A helical tyrosine marks the site under study, surrounded by an antibody's third light-chain loop. The target is the UPF0297 protein GX291_04550 from Bacillota, and the binder is an antibody Fv. All structures and effects on binding described here are computed predictions, not laboratory measurements.

Target sequence: MSENLNNTMKYDGFQEQELSMSEVIRIVYRALKERGYEPENQIVGYILSGDPTYITSHNDARKLVRQVERDDLLAAILKSYIENEKIAE

Starting design: VH: EVQLLESGGGLVQPGGSLRLSCAASGFTFSEYIDMWVRQAPGKGLEWVSSINSDNGRTFYADTVKGRFTISRDNSKNTLYLQMNSLRAEDTAVYYCARLEIGDSTIDQYWGQGTLVTVSS VL: QSALTQPASVSGSPGQSITISCTGTSSDGGGGQPVSWYQQHPGKAPKLMIYDIDKRPSGVSNRFSGSKSGNTASLTISGLQAEDEADYYCSSTRFPGSLVFGTGTKVTVL

This is the structural model for those sequences.
Amino acid sequence: MSENLNNTMKYDGFQEQELSMSEVIRIVYRALKERGYEPENQIVGYILSGDPTYITSHNDARKLVRQVERDDLLAAILKSYIENEKIAE
Amino acid sequence: EVQLLESGGGLVQPGGSLRLSCAASGFTFSEYIDMWVRQAPGKGLEWVSSINSDNGRTFYADTVKGRFTISRDNSKNTLYLQMNSLRAEDTAVYYCARLEIGDSTIDQYWGQGTLVTVSS
Amino acid sequence: QSALTQPASVSGSPGQSITISCTGTSSDGGGGQPVSWYQQHPGKAPKLMIYDIDKRPSGVSNRFSGSKSGNTASLTISGLQAEDEADYYCSSTRFPGSLVFGTGTKVTVL
């Protein structure tokens, strides 16, 4: 039995994975939406304040979001925006 | 188990200053938010300020920004509220609270409150 | 500035169920906003009764339940008892990292 924890998220096709920032955001967004929150407001509030009570515990979303650094989460969001808007071309 | 005890309230003239303390006994292993909540006589609850254990970031109600400063001394397990330029509308019972934040739970601890009276 | 609006008072007889509403606005970064409920007896500190819409801290009776539809949260107290006579506040989080309490509801047990 083997497990490749350090590189799972960087190589497509593996079933064992550490979640990417994109997947973390997706899971947290959907959990918030299912609970009747407005997910953007809650996620931005969490990033700005560091208060994890912004994030519902539904579907383990709070546990998941606390396993990543908020500055890494924000950086991933900003990188995606820059790429999609072609700001750095 | 955490217990919280406020002190430092009292009578002060408008424009004066006070420093409130909230001594915590017990130890918190989880992430927590410390906060001050005030209640004017016969009125509802008003959040005043918060400080996060994780990153030390502070937040203030608009009514106190620039006049009040929240801080914490981890070596004494004590939360502070420095109140400057006090006004009559700051008259209230001031509660400290700690919210311990788990993955699926929130536990809370509150002090008994300390009265601040701002009057000539 | 938006506030969380609650009725000033609600009353009921022992054994009845009562419901307290709390309505925010969707425009302030607080849409779907009221997510927690606090109980306060006279002269005492507030006590958290409900968080994350419908979850109870340990030690809170299952007679207290929460729900939410759109921007309106509800606290329901079933099997009303004399000890439930208190003030009740909803709360929500707002940008950037602030907390808001509702206007408060006095519950009277007849």

Binder residues carry H: for the heavy chain or L: for the light chain, while target residues, such as that tyrosine, Tyr54, have no prefix. Numbering is sequential along each chain. The starting design serves as the first lead.

The first candidate combines H:R57K in CDR-H2 with L:T93N in CDR-L3. H:Arg57 hydrogen-bonds to the Leu48 backbone, and L:Thr93 rests against Tyr54. Under these substitutions, predicted affinity moves upward, and the candidate becomes the current lead. L:Asn93 keeps the Tyr54 contact and adds hydrogen bonds to the side chain and backbone of Thr53. H:Lys57 loses the Leu48 bond and sits near the like-charged Arg70, while H:Asn52 gains a bond to the Gly50 backbone. The new amide's bonds are a plausible source of the gain, but this candidate cannot separate the two substitutions.

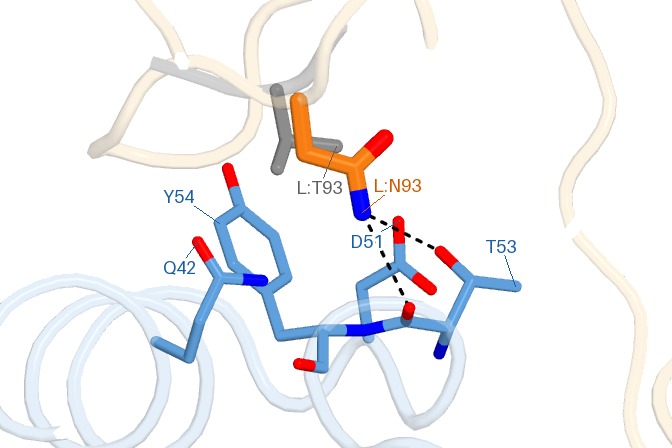
L:T93N is shown with the old side chain in gray, the new one in orange, and target residues Gln42, Asp51, Thr53 and Tyr54 in blue. These views use one predicted model apiece and draw its polar contacts as dashes; the text goes by what most predictions agree on, which may be fewer bonds.

Next is L:P96V, at a CDR-L3 proline that only grazes Leu48 and Tyr54. The substitution weakens predicted binding and is set aside. The valine settles against Leu48, while L:Gln33 trades its contacts with Tyr37 and Glu38 for a hydrogen bond to Gln42. In this background, rearrangement elsewhere may outweigh the local packing, though the contacts do not establish that.

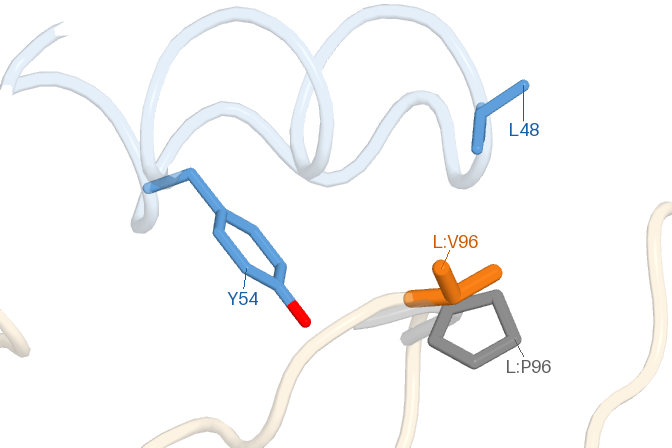
L:P96V is shown with target residues Leu48 and Tyr54.

H:E31D shortens a CDR-H1 glutamate that lies against Pro52 and forms a salt bridge with Arg66. Taken on its own, it appears to disfavor binding in the model, so the glutamate stays. Aspartate keeps the salt bridge but misses Pro52. H:Ile101 also loses contact with Arg62, and L:Gln33 loses its Tyr37 packing and its bond to the Glu38 backbone. Glutamate's extra methylene probably lets it reach both the proline and the arginine.

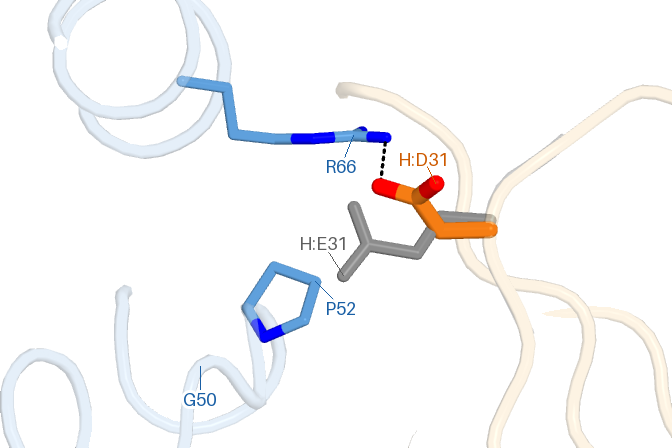
H:E31D is shown with target residues Gly50, Pro52 and Arg66.

L:D52L replaces a CDR-L2 aspartate that hydrogen-bonds to Tyr37, Thr56 and Ser57, including the Ser57 backbone, and also presses against Thr56. With this substitution, the complex is predicted to form far less readily, and the current lead stands. The variant cannot be placed reliably on the target, so its contacts are unknown. Leucine branches like aspartate but its side chain accepts no hydrogen bonds, which likely leaves this cluster of hydroxyls without a partner.

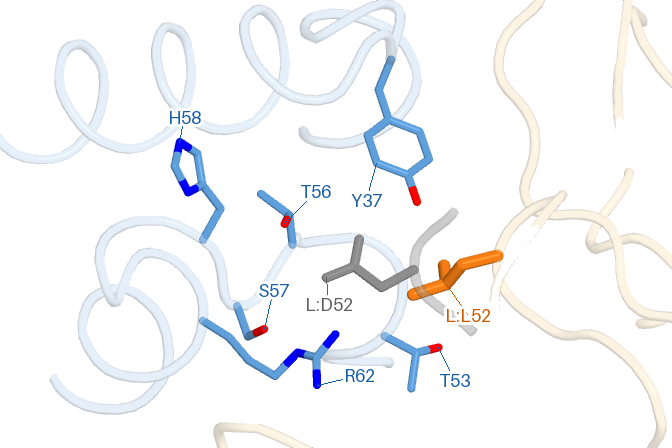
L:D52L is shown with target residues including Tyr37, Thr56, Ser57 and His58.

H:D103S changes a CDR-H3 aspartate that leans on Lys63 and forms a salt bridge with Arg66. Against the current lead, predicted binding is far weaker, and the aspartate is retained. Serine still touches Lys63, but the salt bridge disappears, as do the H:Ile101 contact with Arg62 and the L:Gln33 bond to Glu38. A neutral hydroxyl seems a poor replacement for negative charge on this basic helix.

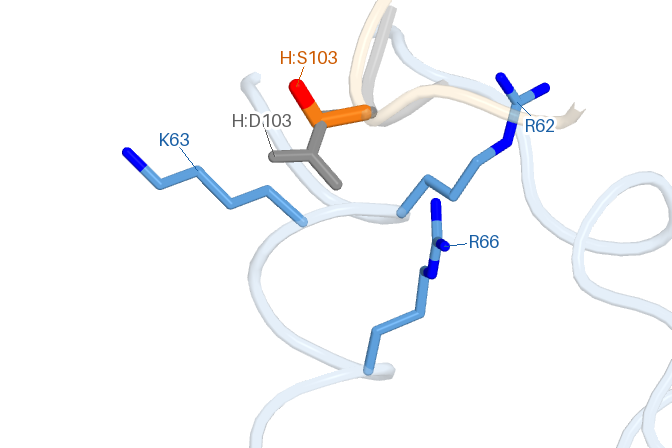
H:D103S is shown with target residues Arg62, Lys63 and Arg66.

H:I101K alters the same loop, where isoleucine nestles against Pro52, Thr53 and Arg62 and bonds to Arg66 through its backbone. This variant's computed binding is far weaker than that of the current lead, and it is dropped. Lysine keeps Pro52 and the Arg66 bond and reaches the Gly50 backbone, but gives up Thr53 and Arg62. Elsewhere, L:Ser98 gains a backbone bond to Tyr54, while H:Gly102 loses its bond to Arg62 and L:Phe95 leaves Gly45. The likely costs are lost hydrophobic packing and a positive charge near the target's arginines.

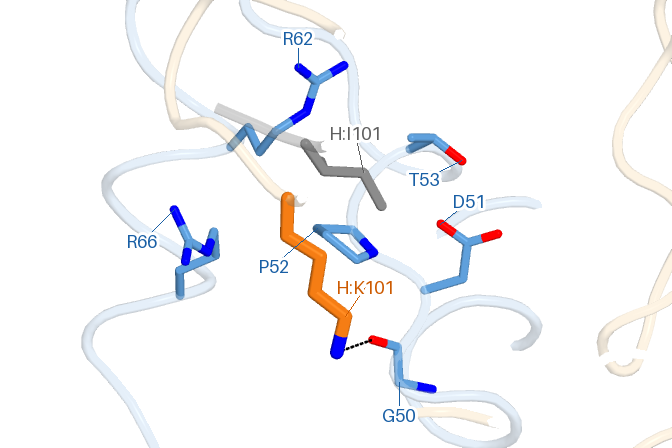
H:I101K is shown with target residues including Gly50, Pro52, Thr53, Arg62 and Arg66.

L:F95S and L:G97I arrive together in CDR-L3. The phenylalanine covers Gly45, and the glycine backbone hydrogen-bonds to Tyr54. Under this pair, modelled affinity moves downward, and neither is kept. L:Ser95 now touches Asn41 and L:Ile97 touches Leu48, with both original contacts gone. Losing the aromatic ring, constraining the loop at the glycine, or both could be responsible.

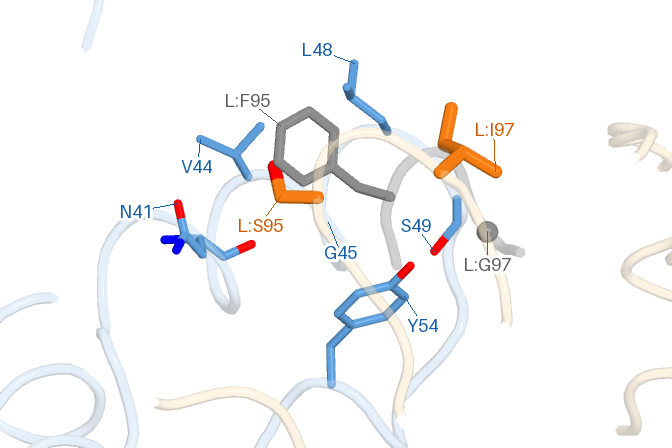
L:F95S and L:G97I are shown with target residues including Asn41, Gly45, Leu48 and Tyr54.

L:S98G removes a CDR-L3 side chain at a position that only brushes Tyr54. It improves predicted binding and joins the current lead. The glycine is just as marginal a contact. Meanwhile, H:Asn52 loses its Gly50 bond, and L:Gln33 loses its Tyr37 packing and its bond to the Glu38 backbone. The contacts do not explain the gain, although glycine may allow the loop a more comfortable conformation.

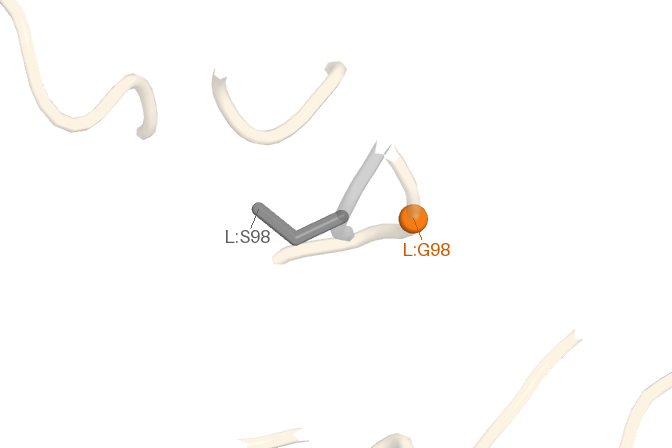
L:S98G is shown with no target residue close enough to draw.

H:N55A trims a CDR-H2 asparagine at the fringe of Ser49, Gly50 and Arg70. By itself, it appears binding-neutral in the prediction, so the current lead is unchanged. Alanine makes no lasting target contact, and the bonds from H:Lys57 to Leu48 and from H:Gly102 to Arg66 drop out. The asparagine probably contributes little from this peripheral position.

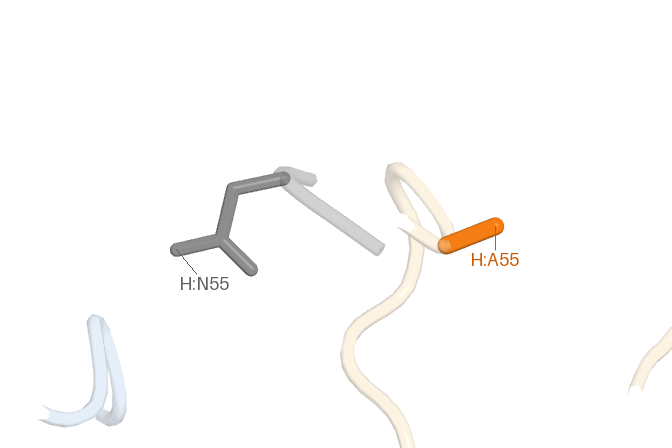
H:N55A is shown with the old binder laid onto the new pose and no target residue close enough to draw.

L:P96V returns, now in a loop containing L:Gly98, where the proline rests on Leu48. With this substitution, the complex is expected to form more readily, and the candidate becomes the current lead. Valine contacts both Leu48 and Ser49, while L:Phe95 shifts from Leu48 to Asn41. The only sequence difference from the earlier, unfavorable attempt is L:S98G, which suggests that the nearby glycine lets the loop accommodate the valine.

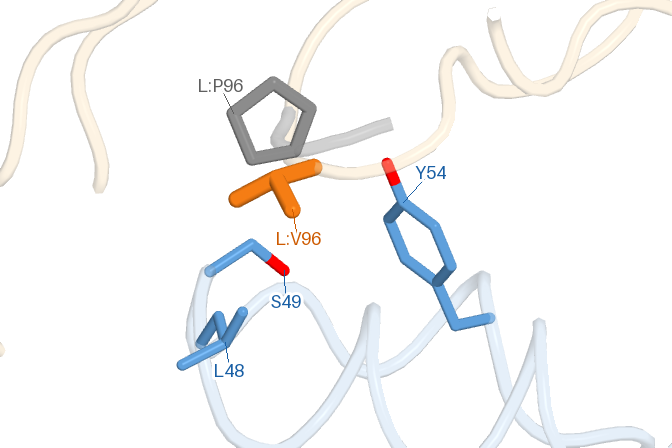
L:P96V is shown with target residues Leu48, Ser49 and Tyr54.

Another candidate pairs H:G102A with L:D52V. The CDR-H3 glycine bonds to Arg62 and Arg66 through its backbone, and the aspartate engages Tyr37, Thr56 and Ser57. Compared with the current lead, modelled binding is far weaker, and both substitutions are discarded. No dependable binding arrangement emerges. Loss of the aspartate's hydrogen bonds would fit the L:D52L result, but the alanine's share is not isolated.

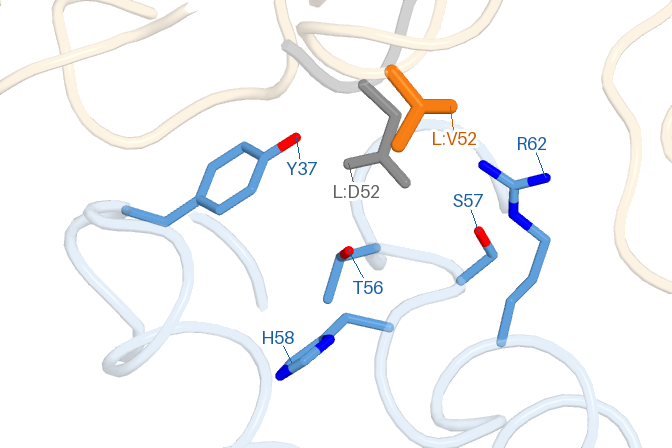
L:D52V is shown on the earlier design's pose with target residues Tyr37, Thr56, Ser57, His58 and Arg62.

H:S104T adds a methyl group to a CDR-H3 serine in faint contact with Ser57 and Arg62. This variant's predicted binding is on par with that of the current lead, which keeps its serine. Threonine fits against Ser57, while H:Ile101 loses its packing with Arg62. The small gain and loss may cancel.

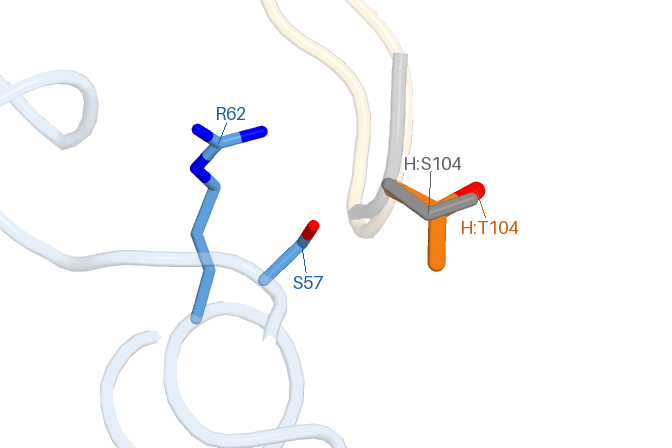
H:S104T is shown with target residues Ser57 and Arg62.

H:G102T puts a branched side chain on the glycine whose backbone bonds to Arg62 and Arg66. Under this substitution, computed affinity stays about level, and the glycine remains. Threonine preserves the Arg62 bond, but neither its backbone nor that of H:Ile101 now bonds to Arg66. L:Asp52 gains a backbone bond to Arg35. There seems to be room for a small side chain here, which points further toward L:D52V as the main liability in the earlier pair.

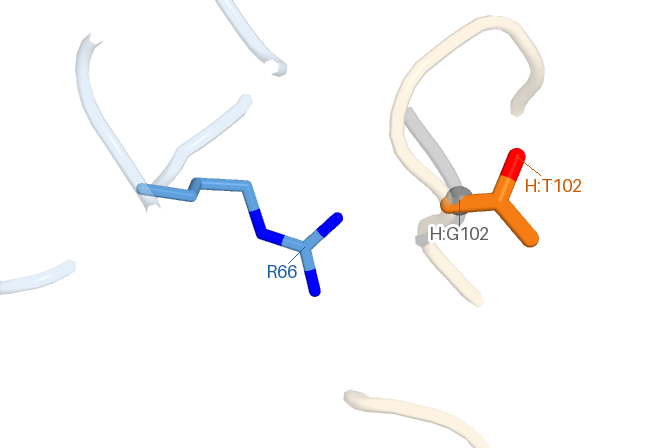
H:G102T is shown with target residue Arg66.

L:G97S changes the CDR-L3 glycine whose backbone hydrogen-bonds to Tyr54. It greatly weakens predicted binding and is not adopted. Serine keeps that bond, and new backbone bonds run from H:Thr105 to Arg62, L:Asp52 to Arg35 and L:Val96 to Tyr54, although L:Val96 loses Ser49. These contacts do not account for so large a drop. The loop may need a backbone shape that glycine adopts most easily, an inference also consistent with the candidate containing L:G97I.

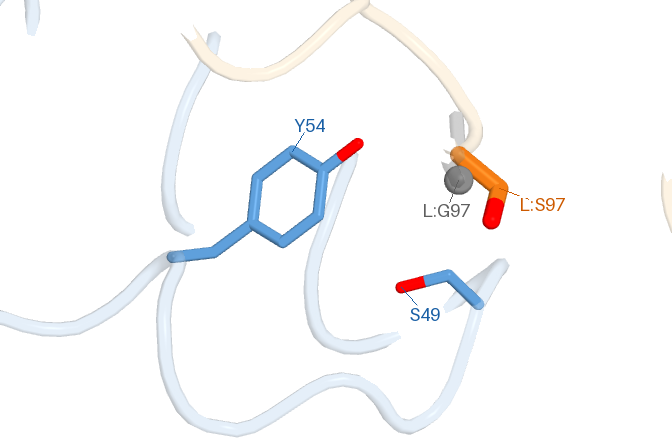
L:G97S is shown with target residues Ser49 and Tyr54.

L:D52T and L:D54N exchange two CDR-L2 aspartates for neutral polar residues. L:Asp52 bonds to Tyr37, Thr56 and Ser57, and L:Asp54 forms a salt bridge with Arg35. Taken together, the substitutions appear to disfavor binding strongly in the model, and both aspartates stay. The placement is too uncertain to read new contacts. Every candidate lacking L:Asp52 behaves this way, suggesting a need for its carboxylate, though removing the charge opposite Arg35 may also contribute.

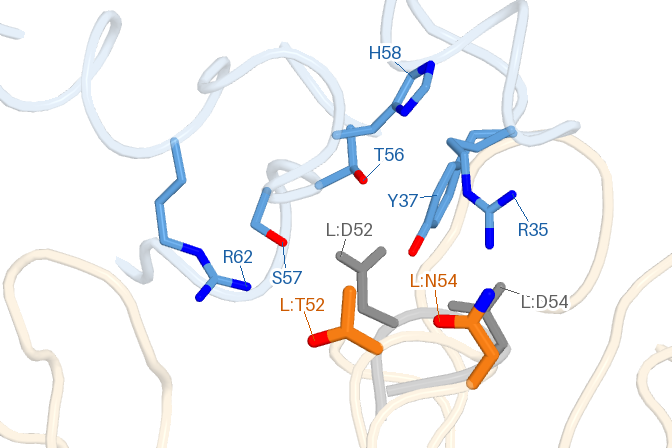
L:D52T and L:D54N are shown on the earlier design's pose with target residues including Arg35, Tyr37, Thr56 and Ser57.

H:K57R restores the starting arginine in CDR-H2, where the current lead's lysine hydrogen-bonds to the Leu48 backbone. With this reversal, the complex is predicted to form about as readily, and lysine is carried forward. Arginine makes the same bond, so either long donor seems adequate. This hints that L:T93N supplies the first candidate's gain, although the background has since changed.

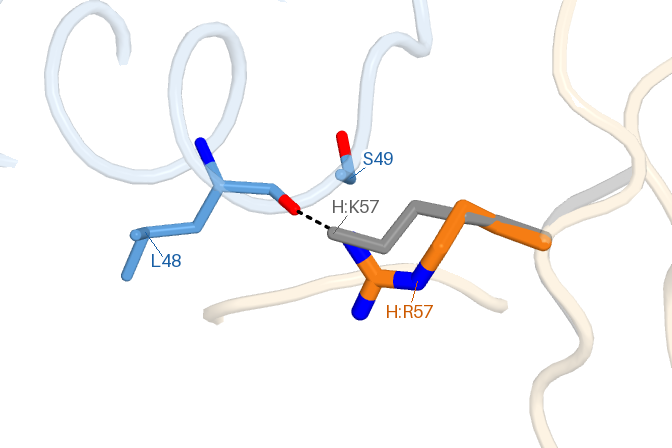
H:K57R is shown with target residues Leu48 and Ser49.

The best design overall carries H:R57K, L:T93N, L:P96V and L:S98G. Its predicted binding is far better than that of the starting design, and its interface is modelled with confidence.

Final design: VH: EVQLLESGGGLVQPGGSLRLSCAASGFTFSEYIDMWVRQAPGKGLEWVSSINSDNGKTFYADTVKGRFTISRDNSKNTLYLQMNSLRAEDTAVYYCARLEIGDSTIDQYWGQGTLVTVSS VL: QSALTQPASVSGSPGQSITISCTGTSSDGGGGQPVSWYQQHPGKAPKLMIYDIDKRPSGVSNRFSGSKSGNTASLTISGLQAEDEADYYCSSNRFVGGLVFGTGTKVTVL

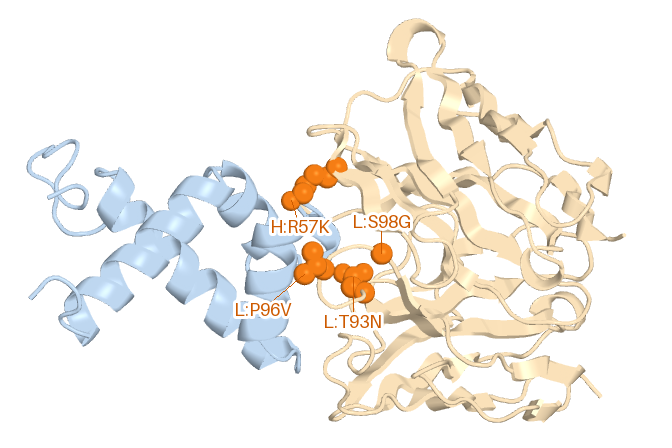
The whole final complex is shown with the target in pale blue, the binder in pale orange, and side chains that differ from the start as orange spheres.

Against this target, the predictions favor well-placed acidic side chains. The clearest cases are L:Asp52, facing the hydroxyls of Tyr37, Thr56 and Ser57, and H:Asp103, paired with Arg66. H:Glu31 also pairs with Arg66 and has the length to reach Pro52. L:Asp54 complements Arg35, though it is never tested alone. Among these polar contacts, the models prefer hydrophobic H:Ile101 against Pro52, Thr53 and Arg62.

Around Tyr54, the predictions favor a CDR-L3 with L:Asn93 bonding to Thr53 and the flexibility of L:Gly97 and L:Gly98. L:Val96 helps at Leu48 and Ser49, but only with L:Gly98 present. L:Phe95 lies against Asn41 and Val44, with its individual value unresolved.

The substitutions tried singly at H:Asn55, H:Lys57, H:Gly102 and H:Ser104 make little predicted difference. The changes to avoid, on these predictions, are neutralizing L:Asp52 or H:Asp103, shortening H:Glu31, putting a positive charge in place of H:Ile101, and giving L:Gly97 a side chain.